Biochemist: Which surface of the target does this binder cover?

Structural biologist: A patch of bacterial sporulation initiation phosphotransferase F, made up of two helices, a strand and adjoining loops. All structures and binding changes here are computed, not measured.

Biochemist: The target sequence is: MTSSAVHDYSILITDDDAGVRETLRDILIPHGYRTFLAESGEEAIDIVRDHHVHIALLDMHLPRLSGLETLAVFRQMRAALPAILISGACDESLMRRALSEHAFCVLEKPVSRHVVIHVVHKALRKFYDN

The 65-residue minibinder starts as: SKEEEKRAAYNEYFRKIRAVIFDPENDDVEEKEEIIRELLKIMIEKGLMPKELFQAAFNFFADLL

The predicted pose of the binder on its target:
Amino acid sequence: MTSSAVHDYSILITDDDAGVRETLRDILIPHGYRTFLAESGEEAIDIVRDHHVHIALLDMHLPRLSGLETLAVFRQMRAALPAILISGACDESLMRRALSEHAFCVLEKPVSRHVVIHVVHKALRKFYDN
Amino acid sequence: SKEEEKRAAYNEYFRKIRAVIFDPENDDVEEKEEIIRELLKIMIEKGLMPKELFQAAFNFFADLL
């Protein structure tokens, strides 16, 4: 549990597109968040294993392991951190799986700055407030 | 196709729900909850989602309010 009046929250950004990773980092860093960058589900898993990560942003379209498959591995590792899935399309199948793997939120591409900041804020308050 | 139309309709309701959640002009959480419930009920009536997902979907979206 992090304590103190100053919180160094870390957010893992997982997307195989470097431009998307940099854009999300550029949105988040000015708000005081530390960021980790992953270009694959496998790398994301390694980062969650090796570091204290508070929130994961997971693109659904990743090489080899999808964002949902990556999230499923987080849950098998007993990593309960809130995960925000980012997808080009949403349907009942995605919603059902996101609920079953305990995703915090699903965002549809393209994601806007204010939506990303809002959702990250809500996740932090729900999971780490106190 | 019918499947593509169903996905497009699902996406449109999802966008409407997000528009309610992230509306910067309205901070009335109870009103937003009612609108989200109504949109989800309409999706069920149209066969876009099963009835058993209503409460889980509602809680999922309400966490963002």
């Amino acid at each position: 549990m992090t304590s103190s009046a100053v919180h160094d929250y870390s957010i893992l950004i997982t997307d195989d597109d470097a431009g998307v990773r940099e854009t999300l980092r550029d949105i988040l860093i000015p708000h005081g968040y530390r960021t980790f960058l992953a270009e694959s589900g496998e790398e994301a898993i390694d980062i969650v294993r090796d570091h204290h990560v508070h929130i994961a942003l997971l693109d659904m379209h990743l090489p080899r392991l999808s964002g949902l498959e990556t999230l499923a591995v987080f849950r098998q590792m007993r990593a309960a951190l809130p995960a925000i899935l980012i997808s080009g399309a949403c349907d009942e199948s995605l919603m059902r799986r996101a609920l079953s793997e305990h995703a915090f939120c699903v965002l549809e591409k393209p994601v806007s700055r204010h939506v990303v900041i809002h959702v990250v804020h809500k996740a932090l308050r729900k999971f780490y407030d106190n | 196709s019918k499947e593509e139309e169903k996905r497009a309709a699902y996406n449109e309701y999802f966008r409407k729900i997000r528009a309610v959640i992230f509306d910067p002009e309205n901070d009335d959480v109870e009103e937003k909850e009612e609108i989200i419930r109504e949109l989800l009920k309409i999706m069920i009536e149209k066969g876009l989602m099963p009835k058993e997902l209503f409460q889980a979907a509602f809680n999922f979206f309400a966490d963002l309010l």

Each step alters the best design so far, the incumbent. What comes of changing binder Arg15 to Met, Leu64 to Phe and Leu65 to Val?

Structural biologist: Arg15 forms a salt bridge with target Glu108, and Leu64 rests on target Phe104, Cys105 and Val119. The backbones of Leu64 and Leu65 hydrogen-bond to target His118 and Lys122, respectively. The trio is predicted to weaken binding greatly. No reliable complex emerges, so the cause stays open.

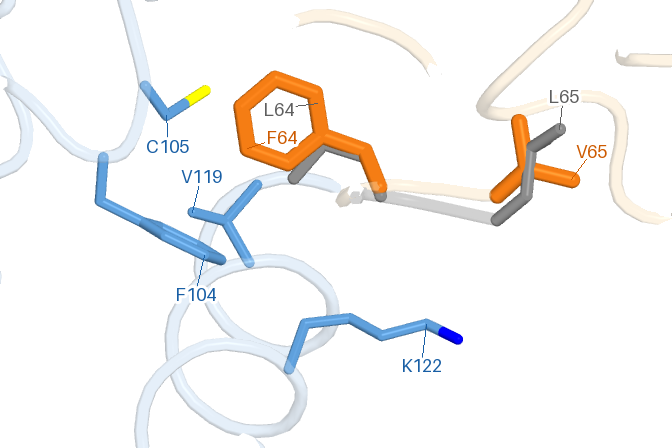
Leu64 to Phe and Leu65 to Val by target Phe104, Cys105, Val119 and Lys122, with old side chains gray, new ones orange and target residues blue. These views use one predicted model apiece and draw its polar contacts as dashes; the text goes by what most predictions agree on, which may be fewer bonds.

Biochemist: What about Asn59 to Asp?

Structural biologist: Asn59, in helix 3, has no lasting target contact. Predicted binding hardly changes, so the incumbent stays. Aspartate finds no partner either.

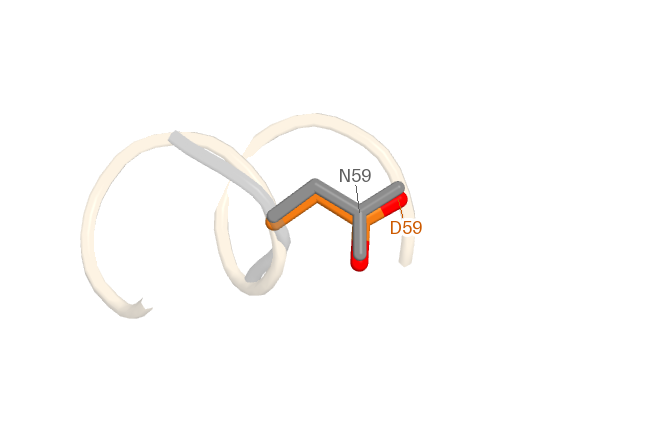
Asn59 to Asp, with no target residue close enough to draw.

Biochemist: And Leu53 to Tyr with Phe60 to Tyr?

Structural biologist: In helix 3, Leu53 meets target Arg96, while Phe60 covers target Met95, Leu99 and Phe104 through Val106. The pair is predicted to weaken binding. Tyr53 only grazes the target, and Tyr60 hydrogen-bonds to the target Val106 backbone but leaves Phe104. Binder Asn11, Phe61 and Asp63 also lose contacts. A hydroxyl may suit this greasy patch poorly, though neither substitution is isolated.

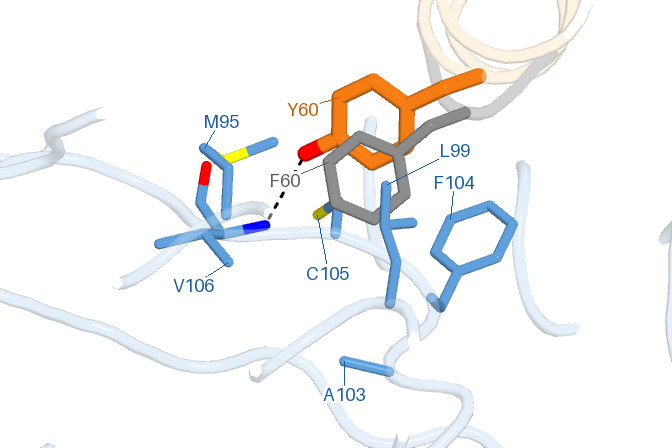
Phe60 to Tyr among target Met95, Leu99, Phe104 and Val106.

Biochemist: How does Phe61 to Val fare?

Structural biologist: Phe61 leans on target Met95 from helix 3. Valine is predicted to weaken binding. It makes no persistent contact, probably because it is too short.

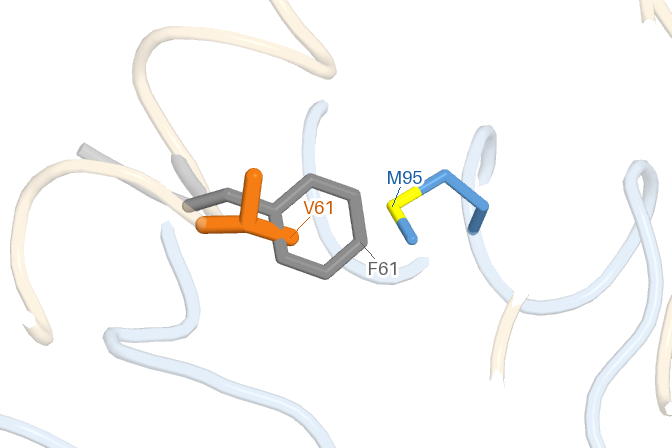
Phe61 to Val beside target Met95.

Biochemist: And Tyr10 to Phe?

Structural biologist: Tyr10, in helix 1, lies against target Cys90, Asp91, Glu92 and Met95. This substitution is predicted to strengthen binding and gives a new incumbent. Phenylalanine keeps the same partners, so the gain may come from not having to strip water from a hydroxyl.

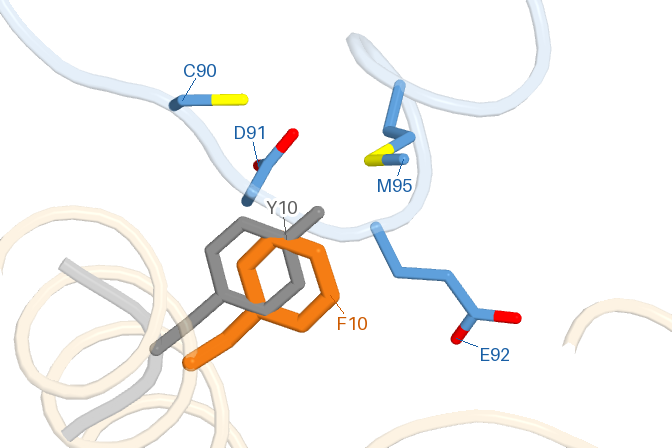
Tyr10 to Phe against target Cys90, Asp91, Glu92 and Met95.

Biochemist: What follows from Asn11 to Tyr and Leu65 to Asp?

Structural biologist: Asn11 hydrogen-bonds to the target Cys90 backbone, and the terminal Leu65 uses its own backbone to reach target Lys122. Much weaker binding is predicted. Without a trustworthy bound structure, neither substitution can be singled out.

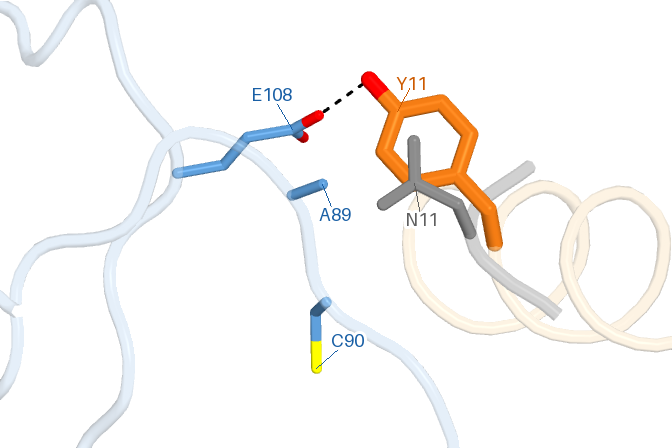
Asn11 to Tyr near target Ala89, Cys90 and Glu108.

Biochemist: And Phe10 to Lys with Arg18 to Leu?

Structural biologist: Phe10 covers target Cys90 through Glu92 and Met95, while Arg18, further along helix 1, brushes target Val106 through Glu108 and Val115. Together they are predicted to weaken binding sharply. The binder cannot be placed with confidence, though putting a charge where a ring packed is plausibly costly.

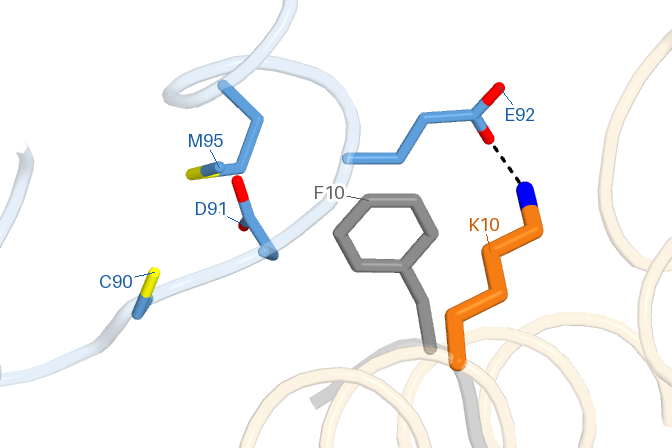
Phe10 to Lys by target Cys90, Asp91, Glu92 and Met95.

Biochemist: What about Pro24 to Arg and Ala57 to Met?

Structural biologist: Pro24, in a loop, has no regular partner, and Ala57, in helix 3, scarcely reaches target Met95. The pair is predicted to strengthen binding, and both carry forward. Arg24 now rests on target His114 and Met57 on target Met95, which binder Phe61 relinquishes. Longer reach at either position could explain the gain.

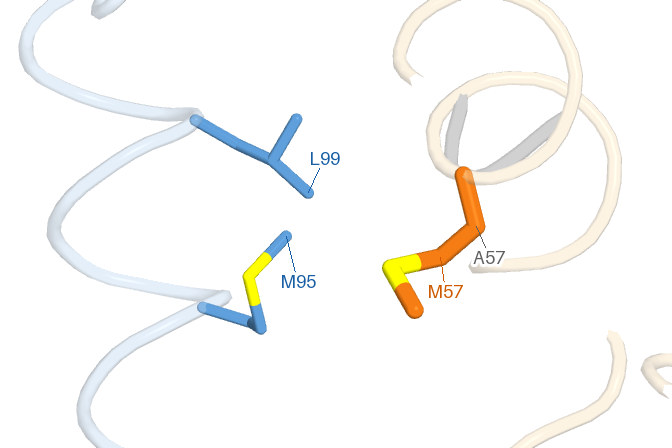
Ala57 to Met beside target Met95 and Leu99.

Biochemist: Then Asn11 to Ser with Arg24 to Glu?

Structural biologist: Asn11 bonds to the target Cys90 backbone, and Arg24 contacts target His114. Predicted binding stays level, and neither is kept. Serine preserves the bond, and glutamate both touches and hydrogen-bonds to the histidine, while binder Phe22 and Leu53 lose some packing. Position 24 apparently need not be positive.

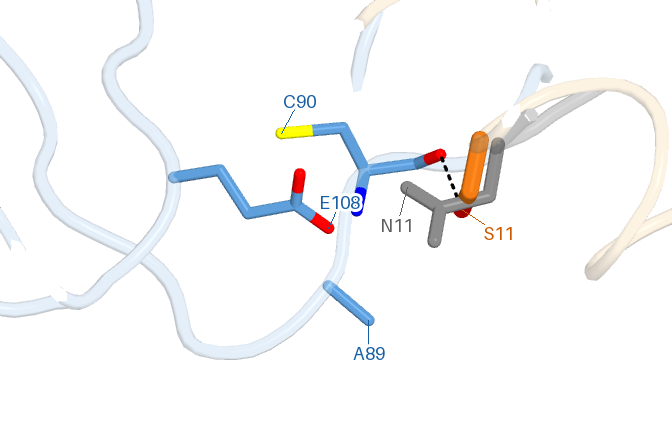
Asn11 to Ser near target Ala89, Cys90 and Glu108.

Biochemist: And Ile42 to Glu, Met49 to Ile and Asp63 to Ala?

Structural biologist: Ile42, in helix 2, has no stable target contact, and loop residue Met49 skims target Glu92. Asp63 touches target Phe104 and forms a salt bridge with target Lys126. Little change in binding is predicted, so the incumbent stands. Glu42 and Ile49 remain peripheral, and Ala63 retains only the phenylalanine contact, suggesting that the bridge is dispensable.

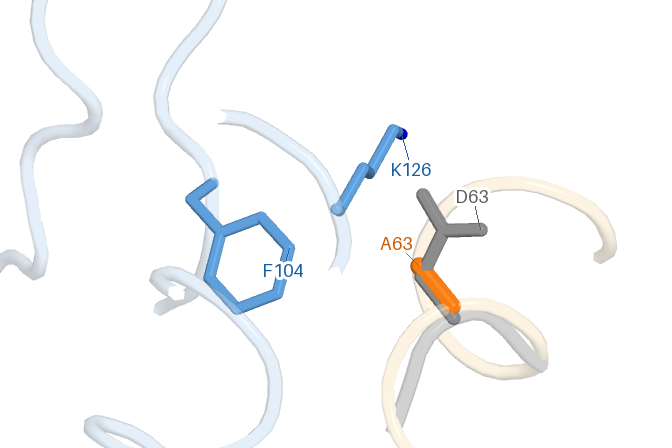
Asp63 to Ala beside target Phe104 and Lys126.

Biochemist: What does Pro50 to Ala do?

Structural biologist: This loop proline lightly touches target Glu92 and Arg96. Alanine leaves predicted binding much the same and is not retained. Its backbone hydrogen-bonds to target Glu92, and binder Arg18 and Leu53 gain packing, without evident benefit.

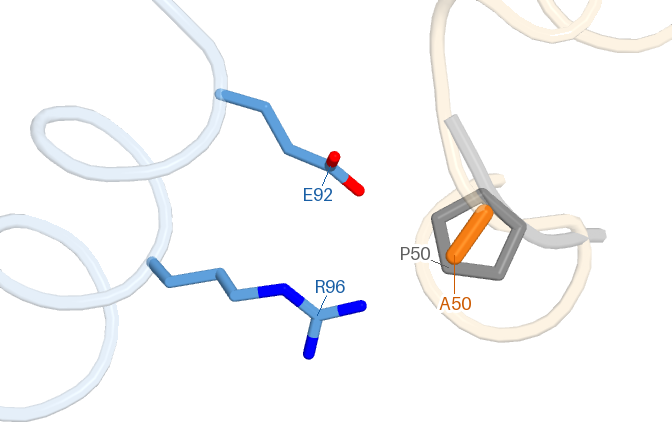
Pro50 to Ala near target Glu92 and Arg96.

Biochemist: And Leu48 to Arg?

Structural biologist: Leu48, in the same loop, just grazes target Glu92. Arginine is predicted to weaken binding. Its contact is equally faint, so the interface doesn't explain the loss.

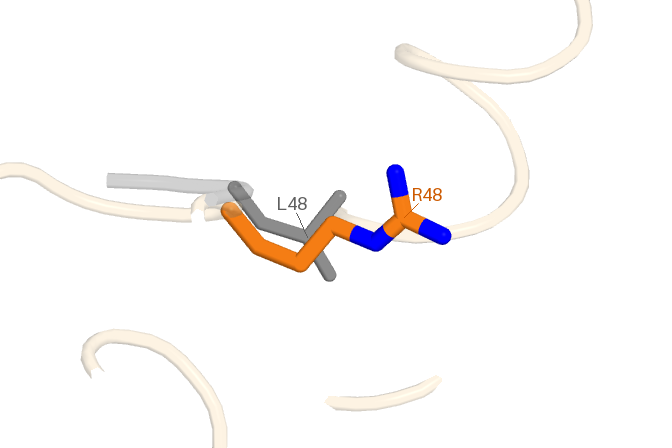
Leu48 to Arg, with no target residue near enough to show.

Biochemist: How about Phe22 to Asn?

Structural biologist: From helix 1, Phe22 nestles among target Leu107, Val115, His118 and Val119. The prediction is weaker binding. Asparagine merely brushes target Val115 and is probably too small and polar for this patch. A new hydrogen bond from binder Asn11 to target Glu108 does not compensate.

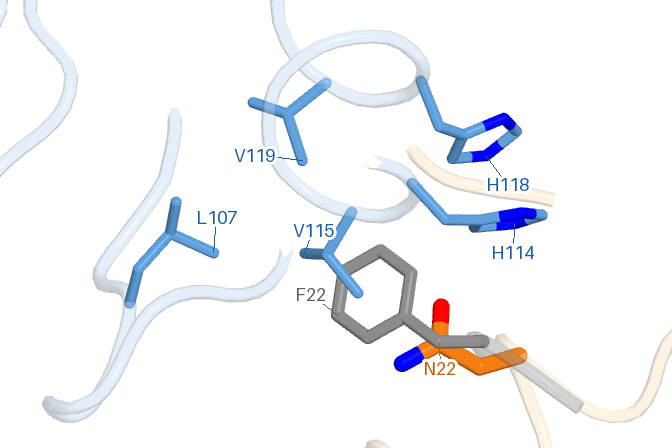
Phe22 to Asn among target Leu107, Val115, His118 and Val119.

Biochemist: What of Arg15 to Asn, Arg18 to Thr and Glu31 to Asp?

Structural biologist: Arg15, in helix 1, pairs with target Glu108, Arg18 skims target Leu107 and Glu108, and Glu31, in helix 2, has no consistent partner. The set is predicted to strengthen binding and joins the incumbent. Hydrogen bonds from binder Asn15 and Asn11 replace the salt bridge to target Glu108. Thr18 and Asp31 make no lasting contact, and Leu53 leaves target Arg96. Short amides may cost less to hold still than arginine, but no substitution can take the credit alone.

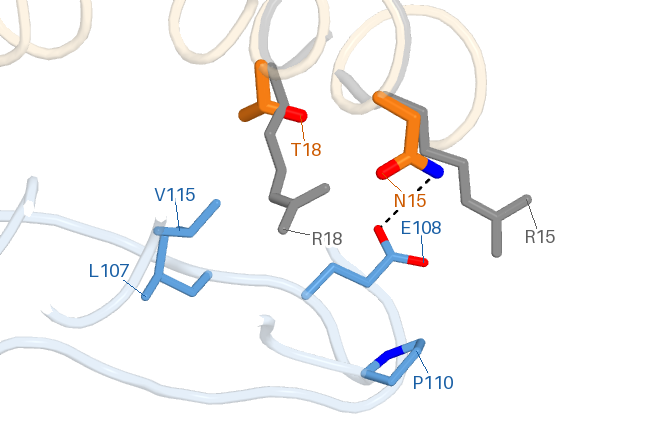
Arg15 to Asn and Arg18 to Thr by target Leu107, Glu108, Pro110 and Val115.

Biochemist: And Met57 to Leu?

Structural biologist: Met57 sits against target Met95. Binding is predicted to be about the same, so methionine stays. Leucine reaches target Met95 and Leu99, suggesting that either hydrophobic side chain serves.

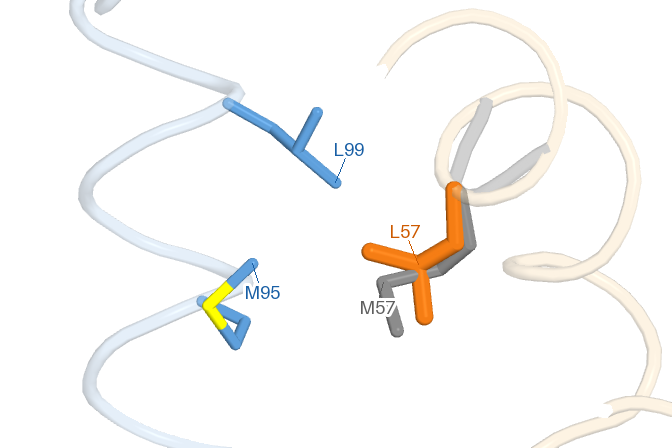
Met57 to Leu beside target Met95 and Leu99.

Biochemist: What about Arg7 to Phe with Phe10 to Met?

Structural biologist: In helix 1, Arg7 touches target Asp91, and Phe10 spans target Cys90 through Glu92 and Met95. This pair is predicted to weaken binding severely. Phe7 adds target Ala89, but Met10 loses target Cys90 and Met95, and contacts shift elsewhere. Losing the ring at position 10 is a plausible cause, though not an isolated one.

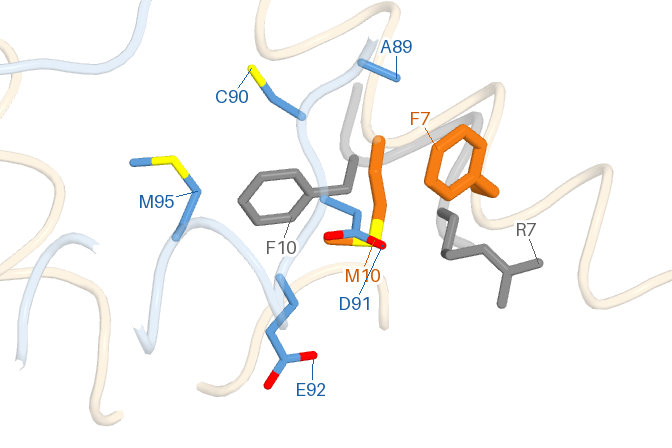
Arg7 to Phe and Phe10 to Met by target Ala89, Cys90, Asp91, Glu92 and Met95.

Biochemist: Which design comes out best?

Structural biologist: The one carrying Tyr10 to Phe, Arg15 to Asn, Arg18 to Thr, Pro24 to Arg, Glu31 to Asp and Ala57 to Met. It is predicted to bind far more strongly than the start, with a confidently modelled interface. Its sequence is: SKEEEKRAAFNEYFNKITAVIFDRENDDVEDKEEIIRELLKIMIEKGLMPKELFQAMFNFFADLL

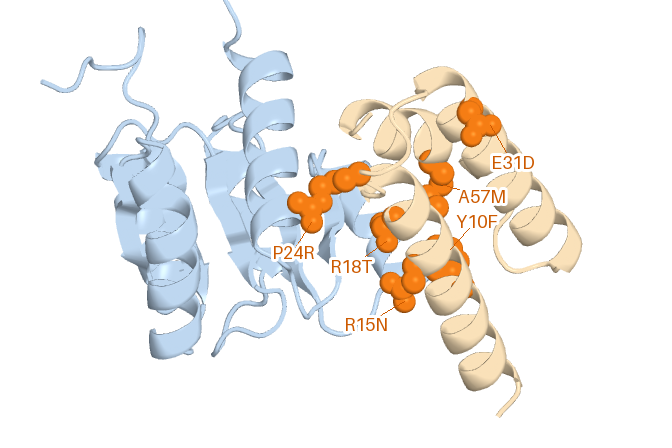
The final complex, with the target pale blue, the binder pale orange and side chains that differ from the start as orange spheres.

Biochemist: So what does this target want from a binder?

Structural biologist: The predictions favor hydrophobic contacts from helices 1 and 3: phenylalanine at binder position 10 by target Cys90 and Met95, at 22 by target Val115 and Val119, and probably at 60 by target Leu99 and Phe104. Methionine or leucine suits position 57. Binder Phe14 and Leu64 extend that surface, though the first is never varied and the second never alone.

Around it, they favor short polar side chains at binder positions 11 and 15, facing the target's Cys90 backbone and Glu108, and accept either charge at 24. Salt bridges to target Glu108 and Lys126 appear optional. They disfavor a small polar residue at 22, valine at 61 and arginine at 48 and, less certainly, losing the ring at 10 or altering the closing leucines.